# Nanobody mutations against a Paracoccus VOC family protein

The target is a VOC family protein from Paracoccus.

Target sequence: MQFIPYLSFQGECRPAFTTYAEIFDGTLELMPFSDMPPGDGMPSLPPEQAGWIMHGSVTLPDGGLLMGADMPPQFGGERMAGASVAISLPSPAEVNRVFDALKVDAQTIAMEVGPTFFSPAFGMLTDRFGTSWMIMTEPQ

Starting nanobody, numbered sequentially along the chain: QVQLVESGGGLVRTGGSLRLSCAASGSTFNLPPTKWYRQAPGLQREWIATIFLGGGTVYASSVEGRFTGSRENEETVYLYLNNLEPEDTAVYYCEVFDVKTKETYWGQGTQVTVSS

Predicted starting complex, target first:
Amino acid sequence: MQFIPYLSFQGECRPAFTTYAEIFDGTLELMPFSDMPPGDGMPSLPPEQAGWIMHGSVTLPDGGLLMGADMPPQFGGERMAGASVAISLPSPAEVNRVFDALKVDAQTIAMEVGPTFFSPAFGMLTDRFGTSWMIMTEPQ
Amino acid sequence: QVQLVESGGGLVRTGGSLRLSCAASGSTFNLPPTKWYRQAPGLQREWIATIFLGGGTVYASSVEGRFTGSRENEETVYLYLNNLEPEDTAVYYCEVFDVKTKETYWGQGTQVTVSS
């Protein structure tokens, strides 16, 4: 059994997952709506949604998986809200590296990296694509 | 390789309801939307619903308002069939397109029979 985050965007999926693949050294796969055969159950998207991603994934070297899509509102889709992706990393140095990479043009920095009662390095942010993260050091 | 298994079909009276399920296994984590089709005897296979991984839905006009799709998780989707009529009698299939292999996978189907 695995818990896999499915991130919901409305136009940001490609730049977001490209960025995440770089940060996490992962393998990027993207499927735009335009790659689907025309017809059966895949209506044409309006021009403002050209290039929107129907499904994307980043596969980590250890087999971990991050998934997401652009969610057209006409199909009942919404941007993600109310959830965070939590990441445990082996050291405070790695926490700072990942946090600093995600922090570029971040929408909100809820907590800069610092010690807490449960982790020697913990930070929280919503990145420029609207994904909320909790980045922390694994307990030693 | 993706494997799809439909279930929940059966015999029901006109006006009745059923819940179909489509369970996916194998390399499902990168899969796009689950589509539902049906095929009545002597007719061509008909698309009826698309359920996106994020929970969005699109329906054919023939079933809109009566059928409701939902996703339980990455591997399982449901199709709720309400206010069934004899014309809804068909084998119901789910279908998934694998982004990695560019292959389309179908389940074996589940029979729905609506009696008058």

All structures and outcomes here come from a model's predictions rather than from experiments.

## Trial 1: T50D

T50D is predicted to be deleterious. In the starting design, our first incumbent, CDR2 residue T50 hydrogen-bonds to the backbone of target G41. The mutant cannot be placed reliably, but a negative charge so near target D40 is a plausible liability.

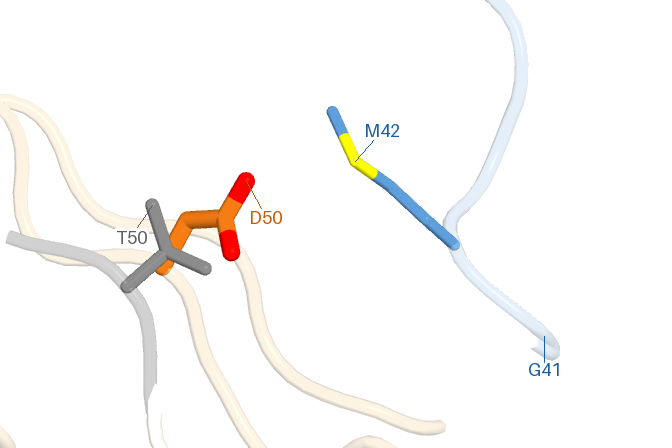
T50D beside target G41 and M42, with the old side chain gray, the new one orange and target residues blue. Throughout, dashed lines are the polar contacts of just the one model drawn; some don't hold up in repeat predictions, and the text doesn't count them.

## Trial 2: T57V+V58K+V99I

T57V+V58K+V99I ranks worse than the incumbent. In CDR2, T57 makes a backbone-to-backbone hydrogen bond with target F75, and V58 rests against the same residue. In CDR3, V99 contacts target M31. Lysine may suit an aromatic neighbor less well than valine does, but with an uncertain pose and simultaneous mutations, we cannot assign blame.

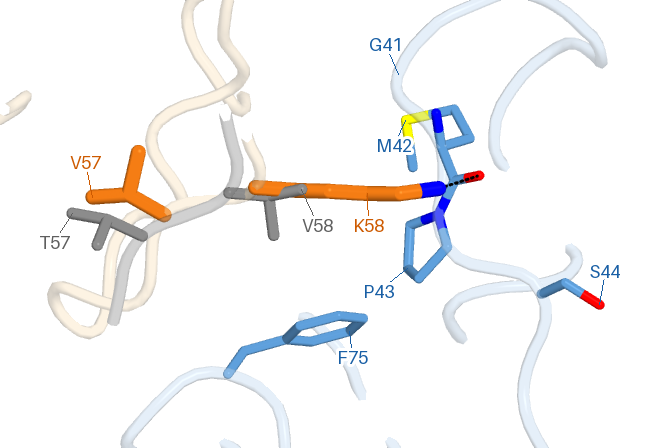
V58K and T57V with target G41, M42, P43, S44 and F75.

## Trial 3: G56D

By the model, G56D is far less likely to bind. The binder's G56, in CDR2, only grazes target F75, and the mutant has no dependable pose. Aspartate may pay heavily for shedding water beside a nonpolar ring.

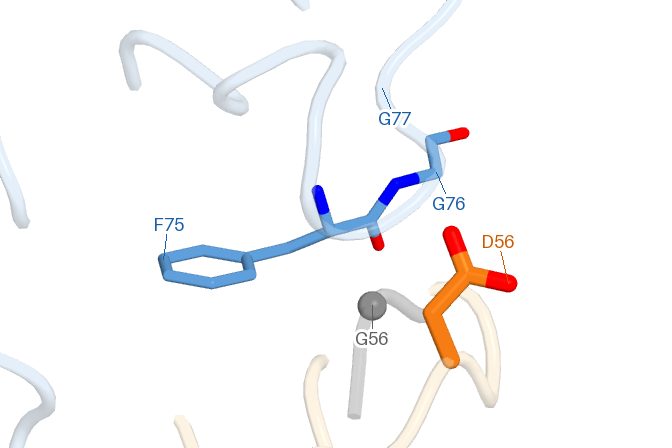
G56D near target F75, G76 and G77.

## Trial 4: K35R

K35R is predicted to be neutral, so the incumbent stays. CDR1's K35 hydrogen-bonds to the backbone of target D40 and lies against M42. Arginine gives up both for contact with target M36, suggesting that another long, positive side chain can compensate for the lost bond.

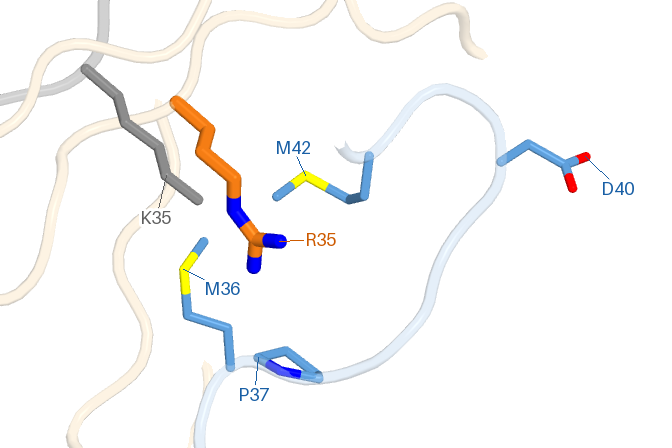
K35R with target M36, P37, D40 and M42.

## Trial 5: F29V+T50H+G56W

Predicted binding is weaker with F29V+T50H+G56W. Valine shrinks CDR1's F29, which touches target I4, while histidine and tryptophan add rings near target G41 and F75. Lost packing or crowding could be responsible, but the model settles on no clear pose.

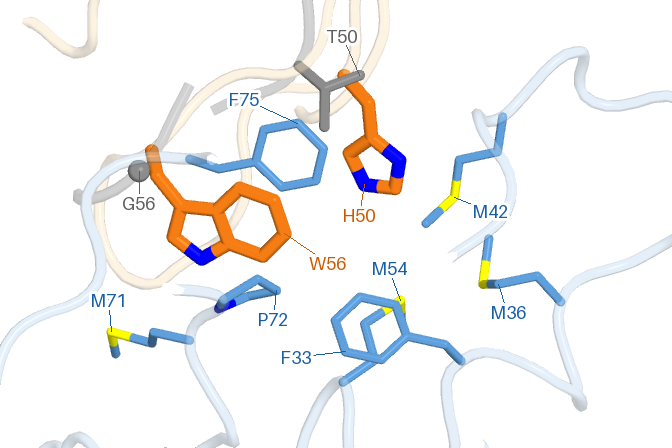
G56W and T50H with target F33, M36, M42, M54, M71, P72 and F75.

## Trial 6: T50Y

T50Y is computed to be unfavorable. Tyrosine keeps a hydroxyl but holds it much farther out than the threonine that bonds to target G41. The new contacts are uncertain. With both aspartate and tyrosine ranking lower, this position seems to prefer something small and uncharged.

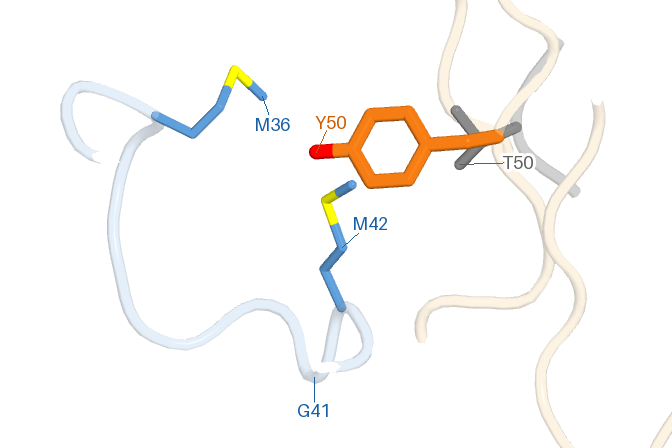
T50Y beside target M36, G41 and M42.

## Trial 7: F52H

F52H ranks worse. CDR2's F52 nestles among target F33, M42, M54 and F75, a patch of aromatic rings and methionines. Histidine is smaller and more polar, so it probably complements this greasy surface poorly, although no trustworthy pose confirms that.

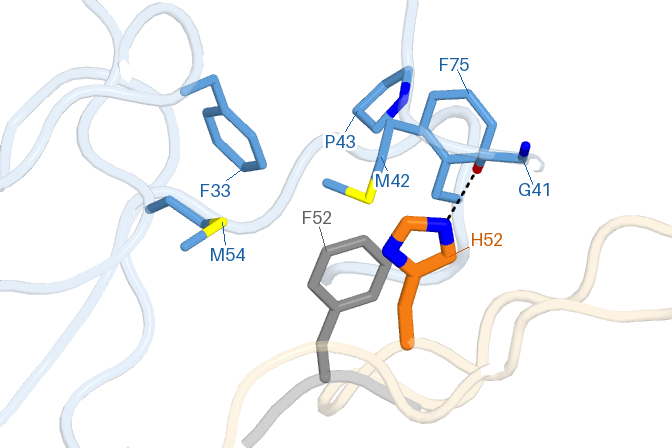
F52H with target F33, G41, M42, P43, M54 and F75.

## Trial 8: L31M+K35M+T50Q

The model makes L31M+K35M+T50Q much less likely to bind. CDR1's L31 has no persistent contact, whereas K35 and T50 bond to the backbone of target D40 and G41. Methionine cannot donate lysine's hydrogen bond, and glutamine is longer than threonine. Disturbing both anchors may explain the drop, but the pose is unresolved and the effects cannot be separated.

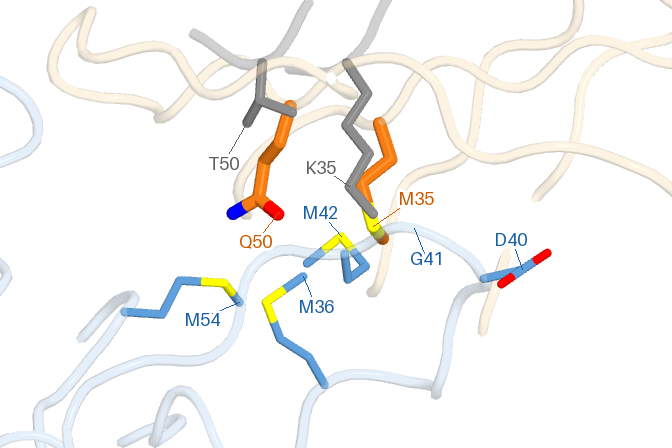
K35M and T50Q with target M36, D40, G41, M42 and M54.

## Trial 9: L31D

L31D leaves predicted binding essentially unchanged and is not carried forward. Neither leucine nor aspartate keeps in contact with the target, which probably explains why such a sharp change in chemistry matters so little.

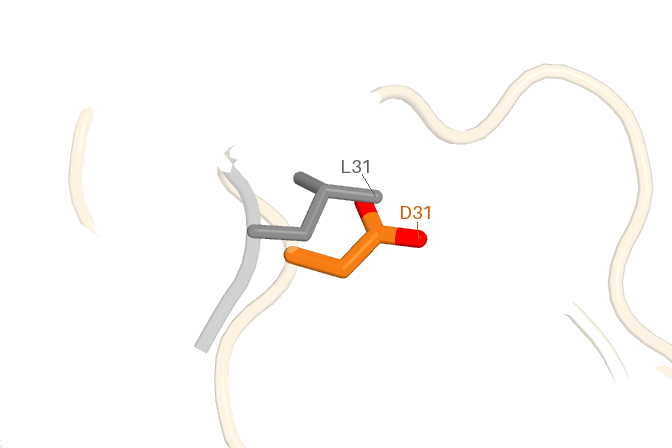
L31D, with no target residue close enough to draw.

## Trial 10: F52I+L53E+K102D

F52I+L53E+K102D is computed to be strongly unfavorable. It removes the F52 ring from its hydrophobic patch, charges CDR2's L53 where it meets target Y6, and reverses the charge of CDR3's K102, which brushes target D35. Each could hurt, and without a reliable pose none can be singled out.

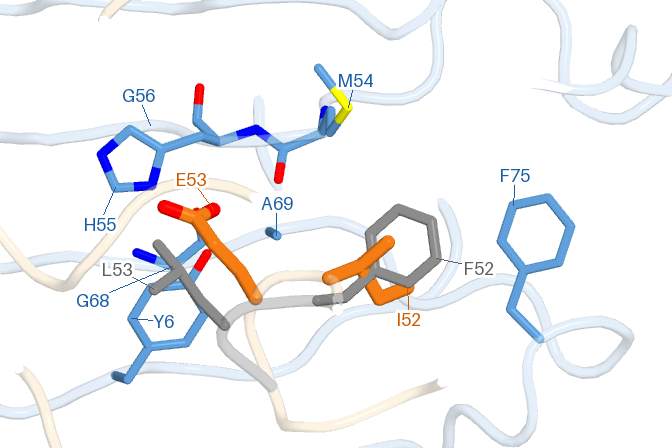
F52I and L53E, laid onto the earlier design's pose, with target Y6, M54, H55, G56, G68, A69 and F75.

## Trial 11: G56V

G56V ranks about level with the incumbent, which stays. Valine turns glycine's glancing contact into packing against target M71 and F75. However, F75 loses its contact with binder F52 and its backbone bond with binder T57, so gains and losses may cancel. Since valine fits, the trouble with aspartate was probably charge more than size.

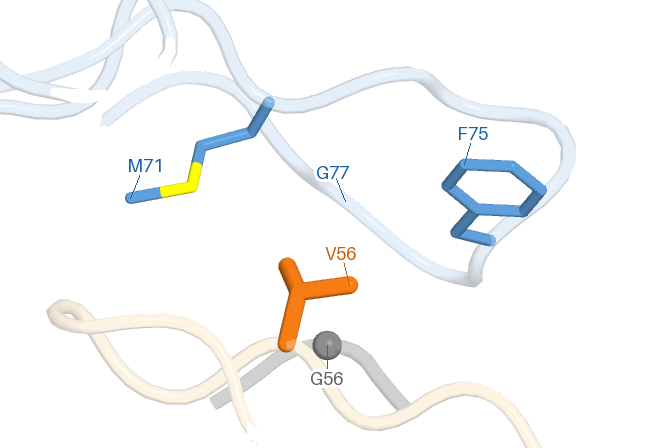
G56V with target M71, F75 and G77.

## Trial 12: F29N+N30S+V99L

F29N+N30S+V99L is predicted to be beneficial and becomes the incumbent. L99 keeps valine's contact with target M31 and also reaches M54, as suits a longer hydrophobic side chain. In CDR1, N29 gives up target I4 without finding a stable partner. Position 30 stays peripheral, skimming target M31 and H55 instead of H55, S57, L65 and M67.

Elsewhere, framework W47 gains target P43, and binder F52 loses M42. Leucine's reach is an appealing explanation, but no trial isolates it.

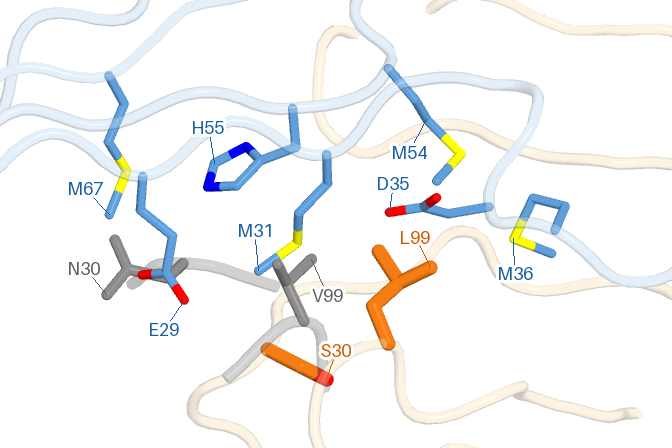
V99L and N30S with target E29, M31, D35, M36, M54, H55 and M67.

## Trial 13: P33V

With P33V, predicted binding is stronger, and the mutation is kept. In CDR1, proline touched target M36 and M54, while valine retains only M54. Binder P32 now meets target M54 and H55, and binder F52 picks up M36 as F97 releases it. Removing proline's backbone constraint may let the loop settle better, so the benefit could be indirect.

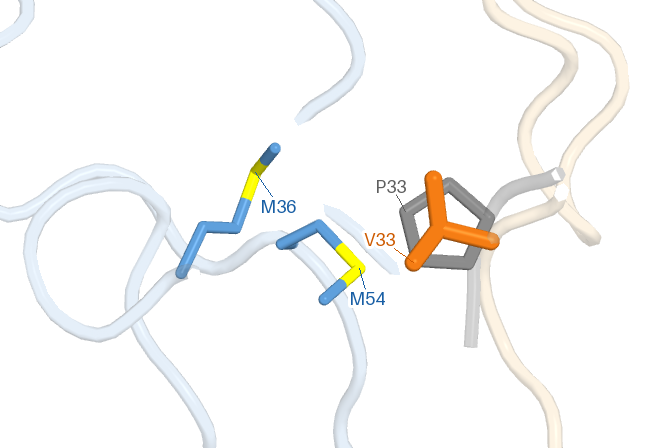
P33V beside target M36 and M54.

## Trial 14: T28I

T28I ranks better and takes over as the incumbent. CDR1's T28 had no lasting contact, and isoleucine only brushes target M67. The larger change is next door, where binder N29 gains hydrogen bonds to target H55, including a backbone bond, and to S57. Isoleucine may help by positioning the loop for these bonds.

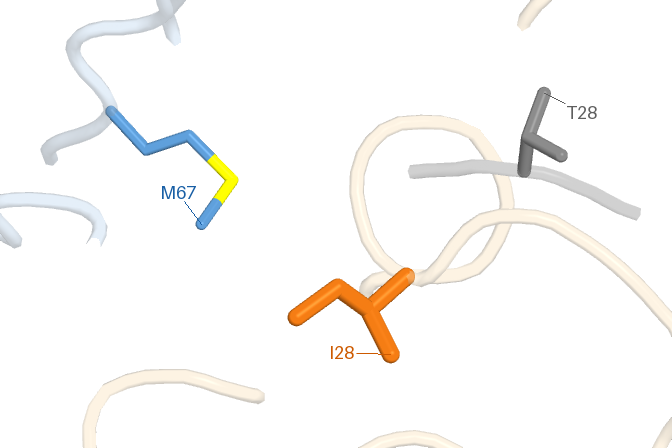
T28I near target M67, with the old binder laid onto the new pose.

## Trial 15: T50D+F52I+G56N

T50D+F52I+G56N is predicted to be severely deleterious. D50 bonds to the backbone of target G41 and M42, but sits close to the like charge of D40, supporting the suspicion from trial 1. I52 keeps target M42 and M54 while losing the ring's contacts with F33, M71 and F75. N56 makes only faint contacts, with target M71, F75 and residues nearby.

In CDR1, V33 gains target M36 and N29 gains a bond to target E29, but N29 loses its backbone bond to H55 and its packing with L65 and M67. Repulsion and poorer packing probably outweigh the new bonds, though each mutation's share is unknown.

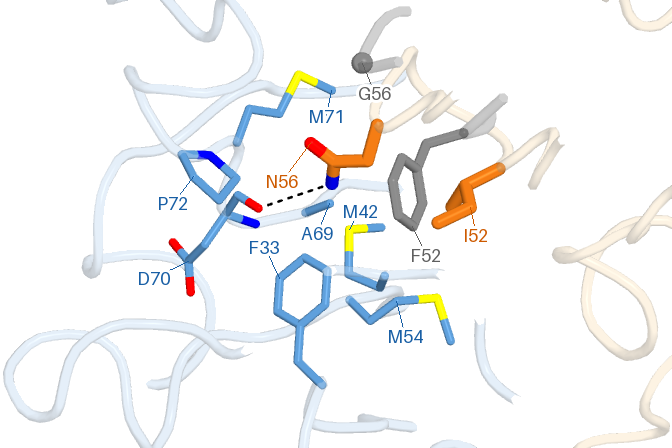
F52I and G56N with target F33, M42, M54, A69, D70, M71 and P72.

## Trial 16: N29F

N29F is computed to be unfavorable, so asparagine stays. Phenylalanine preserves contact with target L65 and M67 and regains I4, but the hydrogen bonds to H55 and S57 disappear. In this remodelled loop, matched polar partners appear to be worth more than extra hydrophobic surface.

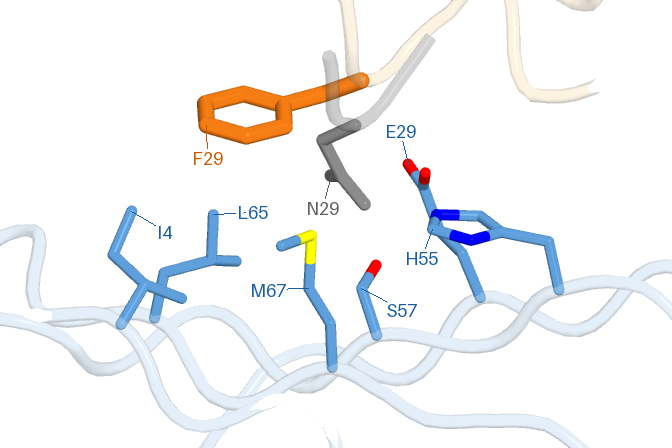
N29F with target I4, E29, H55, S57, L65 and M67.

## The final design

The best design carries T28I+F29N+N30S+P33V+V99L. It ranks far better than the start, and its predicted interface is moderately confident.

Final sequence: QVQLVESGGGLVRTGGSLRLSCAASGSINSLPVTKWYRQAPGLQREWIATIFLGGGTVYASSVEGRFTGSRENEETVYLYLNNLEPEDTAVYYCEVFDLKTKETYWGQGTQVTVSS

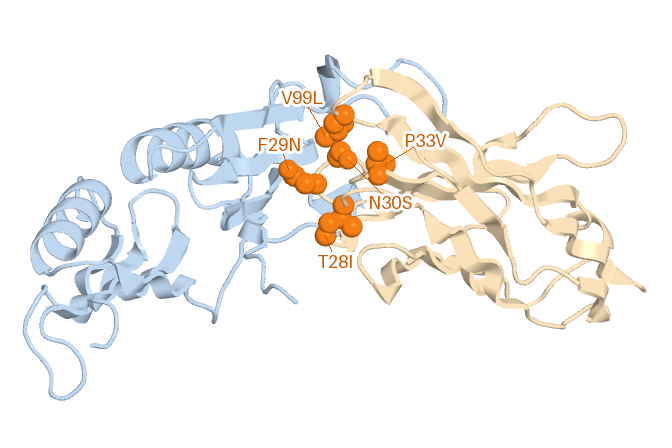
The final complex, with the target pale blue, the binder pale orange and side chains that differ from the start as orange spheres.

## What this target wants from a binder

The predictions favor hydrophobic cover for a methionine-rich surface. Binder position 52 suits a large nonpolar ring, set among target F33, M42, M54, M71 and F75. Around it, binder P32 and V33 meet M54, L53 meets Y6 and M67, V58 meets P43 and F75, F97 meets M36 and P37, and L99 meets M31 and H55. Of these, only V33 was shown individually to improve the ranking.

They also favor well-placed polar groups: asparagine at binder position 29 for target H55 and S57, supported by I28, and a small, neutral threonine at 50 for the G41 backbone. Position 35 accepts lysine or arginine. The final model also retains binder T57's backbone bond to F75 and W47's contact with D40 and G41, and shows a salt bridge from binder K100 to target E29, none of them tested alone.

In the binder, the predictions argue against negative charge at 50 or 56, bulk at 50, a smaller or more polar residue at 52, and phenylalanine at 29 once its hydrogen bonds have formed.